Mutating an antibody Fv against an ABM domain-containing protein

The target is an ABM domain-containing protein from Alphaproteobacteria.

Target sequence: MARVQSIARFKIHPGKTEEFKRLSANCMALAKANDTGTIRYDIFMNDDETEALVYEEFESSEAALIHFGNMGENAAAIFNIVDMEGETWGEPTGEHRKSLEEHGVKGLKPFMRFSE

Starting Fv, with VH and VL each numbered sequentially: VH: EVQLVESGGGLVQPGGSLRLSCAASGYTSPIYNINWVRQAPGKGLEWVGDINFLSGNINYNQNFKDRFTISRDKSKNTAYLQMNSLRAEDTAVYYCARSSLDIFKGKLDYYWGQGTLVTVSS VL: DIQMTQSPSSLSASVGDRVTITCRASESLSSDGVTILNWFQQKPGKAPKLLIYSADKLKSGVPSRFSGSGSGTDFTLTISSLQPEDFATYYCHQGSNSFQAFGQGTKVEIK

Predicted starting complex, target first:
């Protein structure tokens, strides 16, 4: 099974930073409790907390779908308060790939790696 | 389109057991829960429990947890409700319902089967 | 666990009437910007169908005379001008991650 890695860049709507933080904490808690096959799920913010970067790495496309399902309505609420751009690599498959394509997430192919 | 077909209902004596099946067909979101909901004659809806069909995570209404077991078989696209130690008050129409959330659009879908009648009577 | 209480248990109304049904949860359903409160309609002999999700979002294909409102513990379903096909039983529902619950239902009958 091929690992899938992605980033999402969020521009948080004005006045929504505290709501974004609370929803993100809920998503993180749900992921920690219920995910299988999630290797990384990291959230970074810029200094003035108007933008966030989310890095995700999964063992497979199935693991990614499980992760999205576990976050559920909390993730849906985040998407209502941000503008998002996403990129993915590691060749997502099946319904995961379809979902990413439908939402404009750009696919990148591996070129060179320092480590295996 | 989604279709849900419940089966396995019927007449059973008190103390007996029965296994209900919920077969799903048609394609929808790959992420969904199967819910079991019952309705006694002339009464309201009572949630029994659910299962996330992809991950297998299960939640129960505590009133049923000691007697009812939810499971699924991914290869058959089927969820199950195993009911043990049945009582007269378990007489109801049992529905399965598929719920799914499109997190990008914030859209909930919630589709119900036609239900299957379970009658617990001497 | 969260208990859901609907009011009234039944009501009689005429076609064209404005109908309001309330639902109270024993705990807040509006945490951290997420509201998990849904409304279902059930006609005799039929399975329920979803009308409103997330308290105020209308399911596709549901007539605009239906609306939902509320937050926290108090929610309302409104039918702005009752039609013959709207005589049914209405249920509120909370769909939290660990447990779900329905209200006891409100039967809307022809006066």

Every structure and binding effect here is a computed prediction, and nothing has been measured.

Problem: In round 1, VH P30 rests against target L65 and E95, and VH S55 against target I66. What does VH P30N/S55W do?

Solution: The calculation strongly disfavors it, so the starting design remains the current lead. No reliable bound arrangement emerges. Losing proline's rigidity or crowding I66 with tryptophan could be responsible.

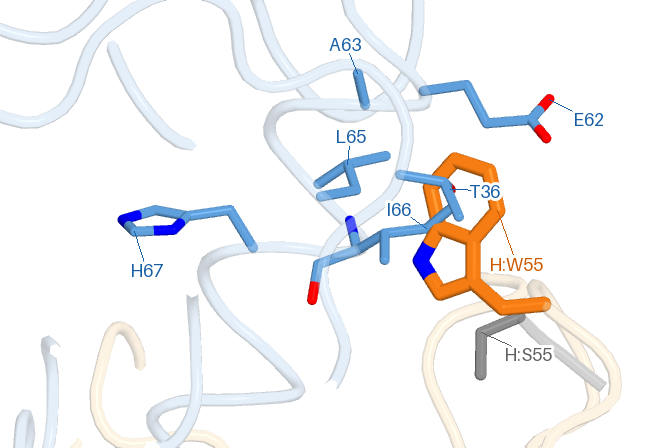
VH S55W near target L65 and I66, with the variant overlaid on the earlier pose (old side chain gray, new orange, target blue). Only one of the repeated predictions is pictured each time, with dashes for its possible hydrogen bonds; the text goes by what most predictions agree on, which may be fewer bonds.

Problem: VH N57 only grazes target N34 and N70, and VL G33 target E19 and A77. How does VH N57L with VL G33F fare?

Solution: It is a far better predicted binder and becomes the current lead. L57 settles against target N34, while F33 finds no lasting partner. VH F104 gains target F68, and VL N97 hydrogen-bonds to the target G69 backbone, although VH K74 loses its salt bridge to target E62. Improved packing may explain the gain, but neither mutation is isolated.

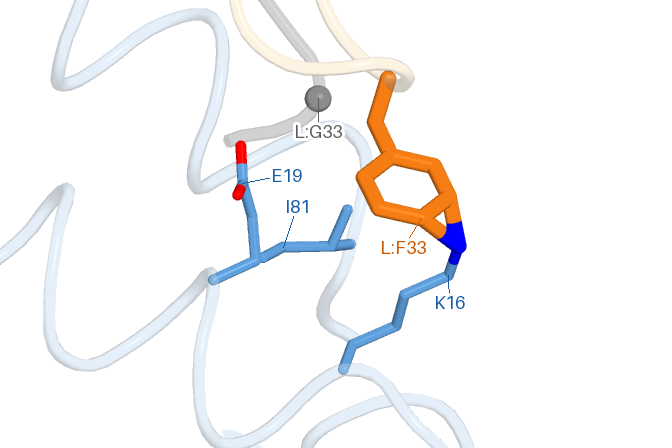
VL G33F near target E19 and I81, with the old binder overlaid on the new pose.

Problem: VH S55 touches target I66, and VH I103 lies against target F68, G72, A75 and F79. What follows from VH S55K/I103P?

Solution: Binding is predicted to weaken greatly, and the complex cannot be placed with confidence. Proline may distort CDR-H3 at a hydrophobic patch, and lysine may suit I66 poorly.

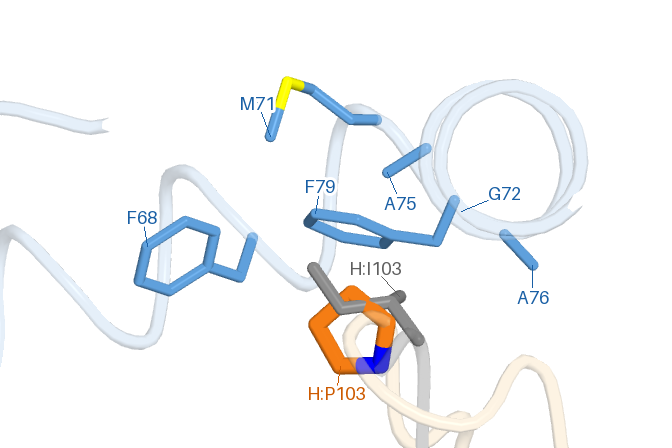
VH I103P near target F68, G72, A75 and F79.

Problem: VH F104 contacts target F68, F79, M84 and H103, while VL F33 has no regular partner. What about VH F104D with VL F33L?

Solution: The pair is expected to reduce affinity sharply. D104 hydrogen-bonds to target H103 but abandons the other residues, and L33 stays unengaged. A small carboxylate probably cannot replace a ring among nonpolar side chains.

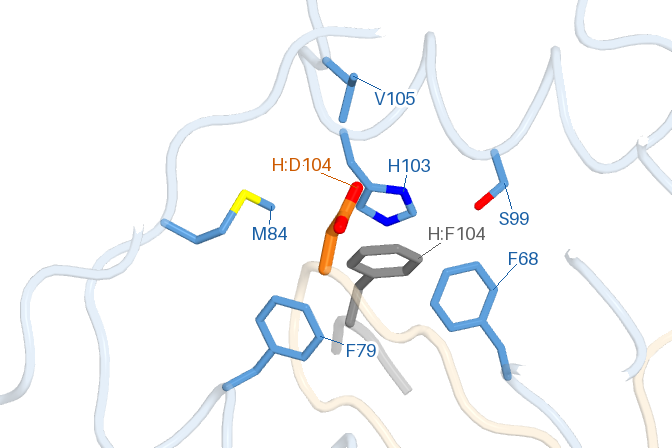
VH F104D near target F68, F79, M84 and H103.

Problem: VL V34 brushes target E73 and A77, and VL I36 leans on E73. How does VL V34F/I36L compare?

Solution: It is far inferior by the score. F34 merely skims target A76 and N80, L36 keeps E73, and VH F104 loses target F68. These contacts hardly explain so large a drop, though both mutations remove β-branching that may shape CDR-L1.

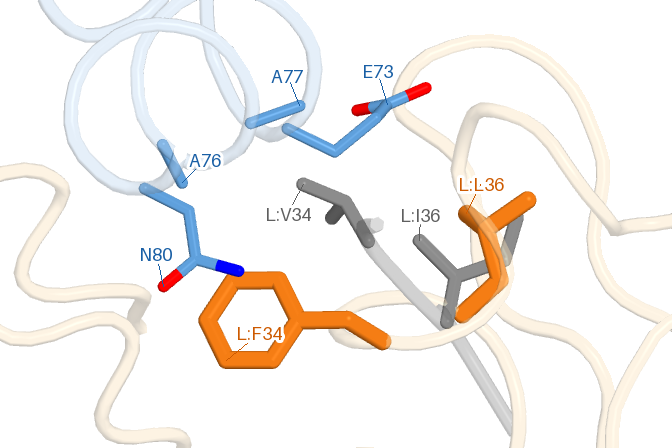
VL V34F/I36L near target E73, A76, A77 and N80.

Problem: VH L57 sits against target N34, and VL F33 is still unpartnered. What happens with VH L57G and VL F33W?

Solution: The result is a poorer predicted binder. W33 reaches target N26 and L30, and the VH K74 salt bridge returns, but G57 loses its hold. The F104 and N97 contacts gained in round 2 also vanish, suggesting that leucine helps seat the Fv.

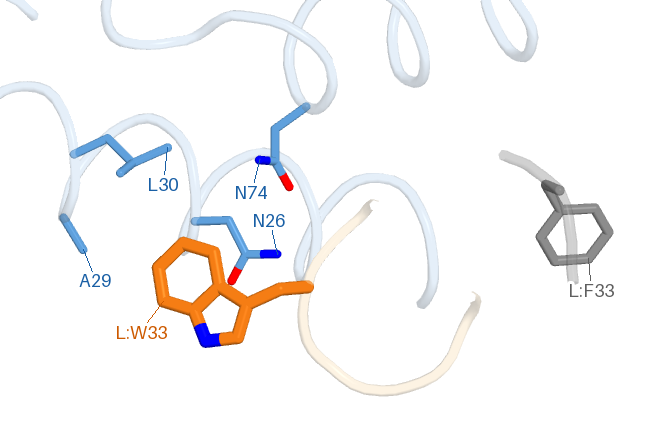
VL F33W near target N26 and L30, with the old binder overlaid on the new pose.

Problem: VH I103 covers target F68, G72, A75 and F79, while VL S96 is at the fringe of target E73. What is the effect of VH I103M with VL S96K?

Solution: The calculation disfavors it. M103 trades G72 for target A76, and K96 forms no salt bridge. VH L101 also loses G72, and VH F104 loses F68. Isoleucine's shape may therefore matter as well as its hydrophobicity.

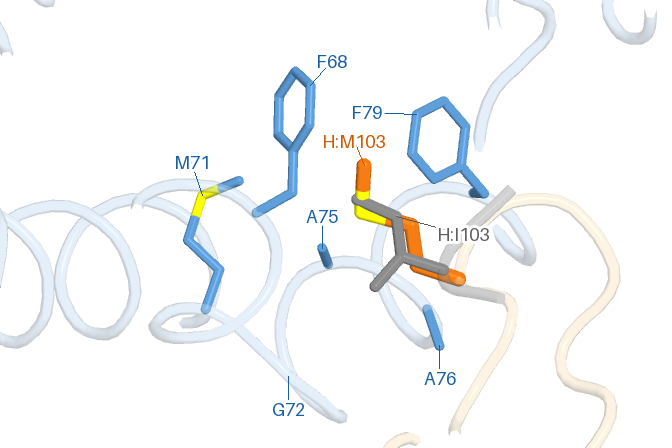
VH I103M near target F68, G72, A76 and F79.

Problem: VH L101 rests on target G72 and E73, and VL S31 hydrogen-bonds to target E19. Where does VH L101D with VL S31A lead?

Solution: Predicted affinity falls steeply. Neither new residue holds the target, and VL N97 loses its bonds to the target G69 and N70 backbones. Aspartate is plausibly repelled by E73, while alanine lacks serine's hydroxyl.

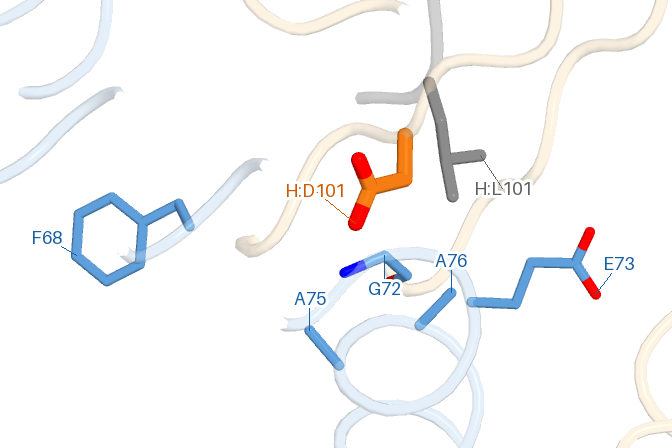
VH L101D near target G72 and E73.

Problem: VH P30 touches target E95, and VH L101 touches target G72 and E73. What does VH P30R/L101I bring?

Solution: Predicted binding is essentially unchanged, and the current lead stays. R30 forms salt bridges with target E62 and E95, and I101 keeps leucine's partners. However, the Fv repositions, VH I103 loses G72 and VH F104 loses target F68. Lost packing may cancel the new charge pairs.

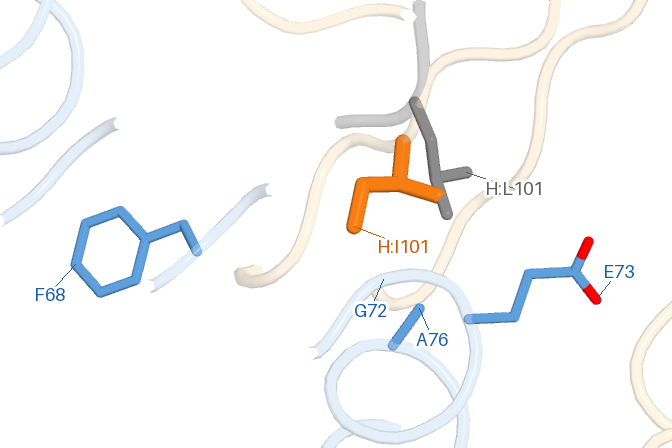
VH L101I near target G72 and E73.

Problem: With VH L101 on target G72 and E73, and VL V34 just reaching E73 and A77, how does VH L101F with VL V34L perform?

Solution: It is predicted to weaken binding. F101 exchanges E73 for target A76, and L34 loses touch with the target. A ring may fit this stretch of helix less well than an aliphatic side chain, though V34L could equally be responsible.

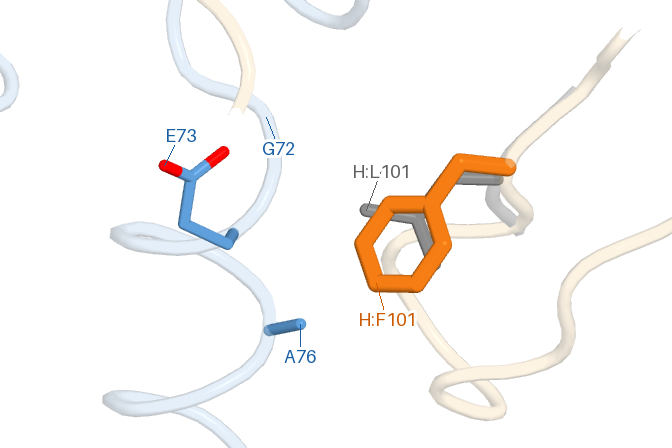
VH L101F near target G72, E73 and A76.

Problem: VH I103 and F104 share target F68 and F79, with I103 also on G72 and A75, and F104 on M84 and H103. What comes of VH I103N/F104I?

Solution: This variant is inferior by the score. The Fv moves, with N103 hydrogen-bonding to the F68 backbone and touching A75, and I104 retaining only H103. New polar contacts apparently do not repay the lost coverage of F79 and M84.

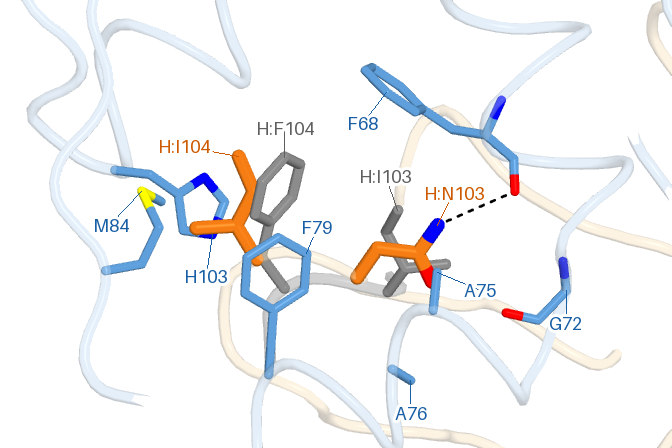
VH I103N/F104I near target F68, A75, F79, M84 and H103.

Problem: VH K105 lies against target H103, while VL D32 now lacks a consistent partner. What do VH K105S and VL D32N do together?

Solution: They are expected to enhance affinity, and both enter the current lead. S105 scarcely reaches H103, but N32 makes backbone-mediated hydrogen bonds with target R22 and N26. CDR-L1 may sit better against that helix, although either mutation could supply the gain.

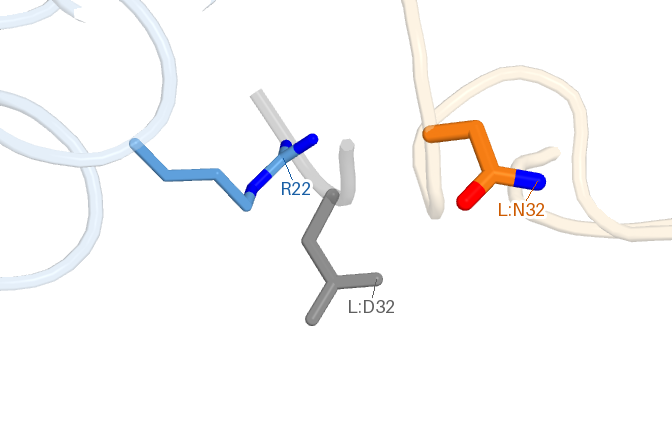
VL D32N near target R22, with the old binder overlaid on the new pose.

Problem: VH I31 contacts target L65 and G69, and VL S31 now only grazes target R22. How is VH I31N with VL S31T judged?

Solution: It is disfavored by the calculation. VH N31 hydrogen-bonds to the L65 backbone, VL T31 is unengaged, and VH P30 loses L65. Nonpolar contact probably serves this spot better than a hydrogen bond.

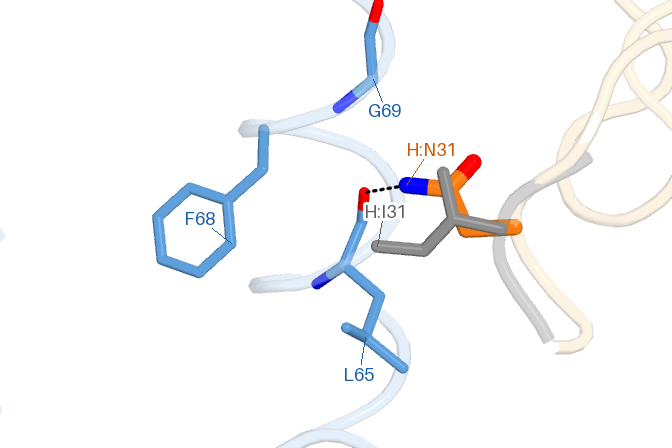
VH I31N near target L65 and G69.

Problem: VL S31 brushes target R22, and VL F33 now lies across target N26, A29 and L30. What does VL S31Y/F33L change?

Solution: It yields a poorer predicted binder. Y31 only skims target E19 and R22, L33 moves to target N80, and VL S30 and N32 lose their bonds with R22. The loop seems to slip from its place on the helix.

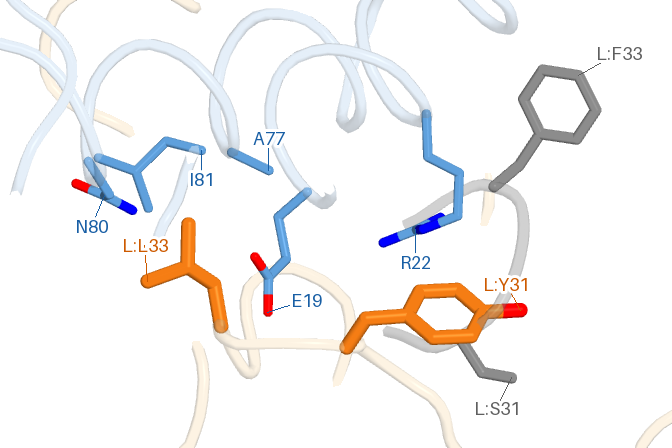
VL S31Y/F33L near target E19, R22 and N80, with the old binder overlaid on the new pose.

Problem: VL S31 is marginally in contact with target R22, and VL I36 meets target E73. What about VL S31R/I36L?

Solution: A large loss of affinity is expected. L36 keeps E73, but R31 finds no partner, the Fv is displaced, and VL S30 and N32 again release R22. Arginine may repel R22, and I36L is suspect because it also features in the large drop of round 5.

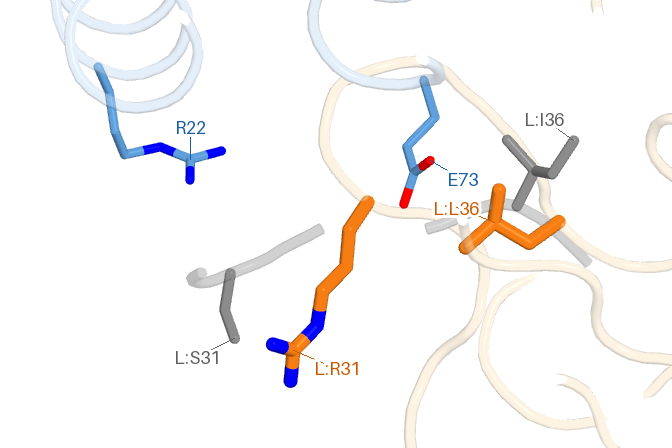
VL S31R/I36L near target R22 and E73.

Problem: VL I36 presses on target E73, which VL G95 hardly reaches. How does VL I36V/G95R fare?

Solution: It is predicted to strengthen binding and becomes the current lead. V36 keeps E73, R95 forms a salt bridge with it, and VL N97 gains hydrogen bonds to the target M71 and E73 backbones. Charge pairing is a likely reason, perhaps with the smaller valine making room.

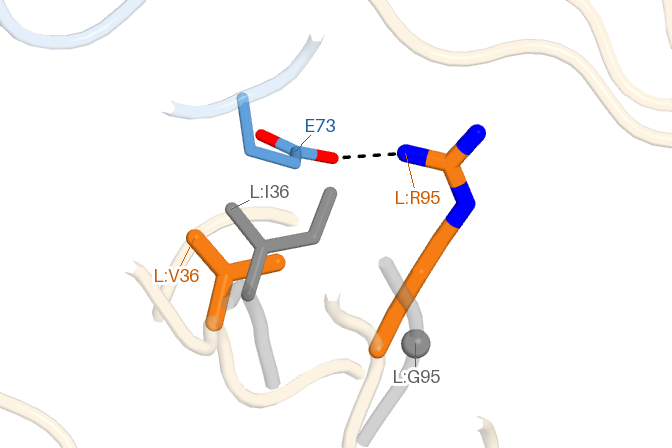
VL I36V/G95R near target E73.

The best design overall carries VH N57L/K105S and VL D32N/G33F/I36V/G95R. It is a far better predicted binder than the start, with a confidently modelled interface.

Final sequence: VH: EVQLVESGGGLVQPGGSLRLSCAASGYTSPIYNINWVRQAPGKGLEWVGDINFLSGLINYNQNFKDRFTISRDKSKNTAYLQMNSLRAEDTAVYYCARSSLDIFSGKLDYYWGQGTLVTVSS VL: DIQMTQSPSSLSASVGDRVTITCRASESLSSNFVTVLNWFQQKPGKAPKLLIYSADKLKSGVPSRFSGSGSGTDFTLTISSLQPEDFATYYCHQRSNSFQAFGQGTKVEIK

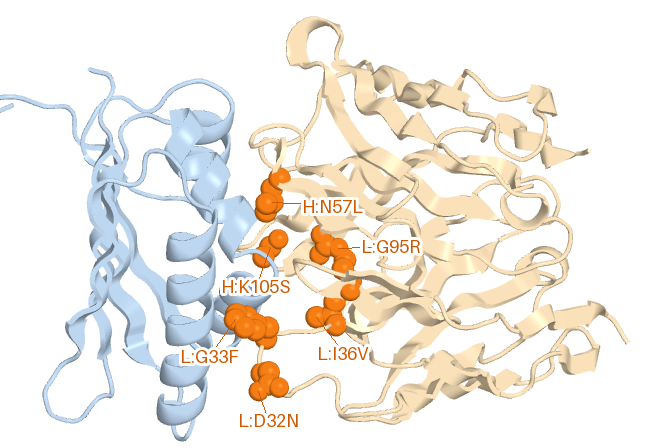
The final complex, with the target pale blue, the binder pale orange and side chains that differ from the start as orange spheres.

Although every mutation was tried in a pair, the predictions consistently favor a hydrophobic center: VH I103 and F104 against target F68 and F79, and an aliphatic side chain at VH 101 over target G72 and E73. They also favor nonpolar VH I31 and L54 around target L65, and VH L57 against target N34.

On VL, they favor a positive charge at 95 beside target E73, β-branched residues at 34 and 36, N97 bonding to the target backbone, and neutral N32 with aromatic F33 along the helix bearing target R22, N26 and L30.

They argue against aspartate at VH 101 or 104, proline at VH 103, long or bulky residues at VH 55, leucine at VL 36 and replacing VL S31. Extra hydrogen bonds and salt bridges bring no predicted gain when the central packing loosens.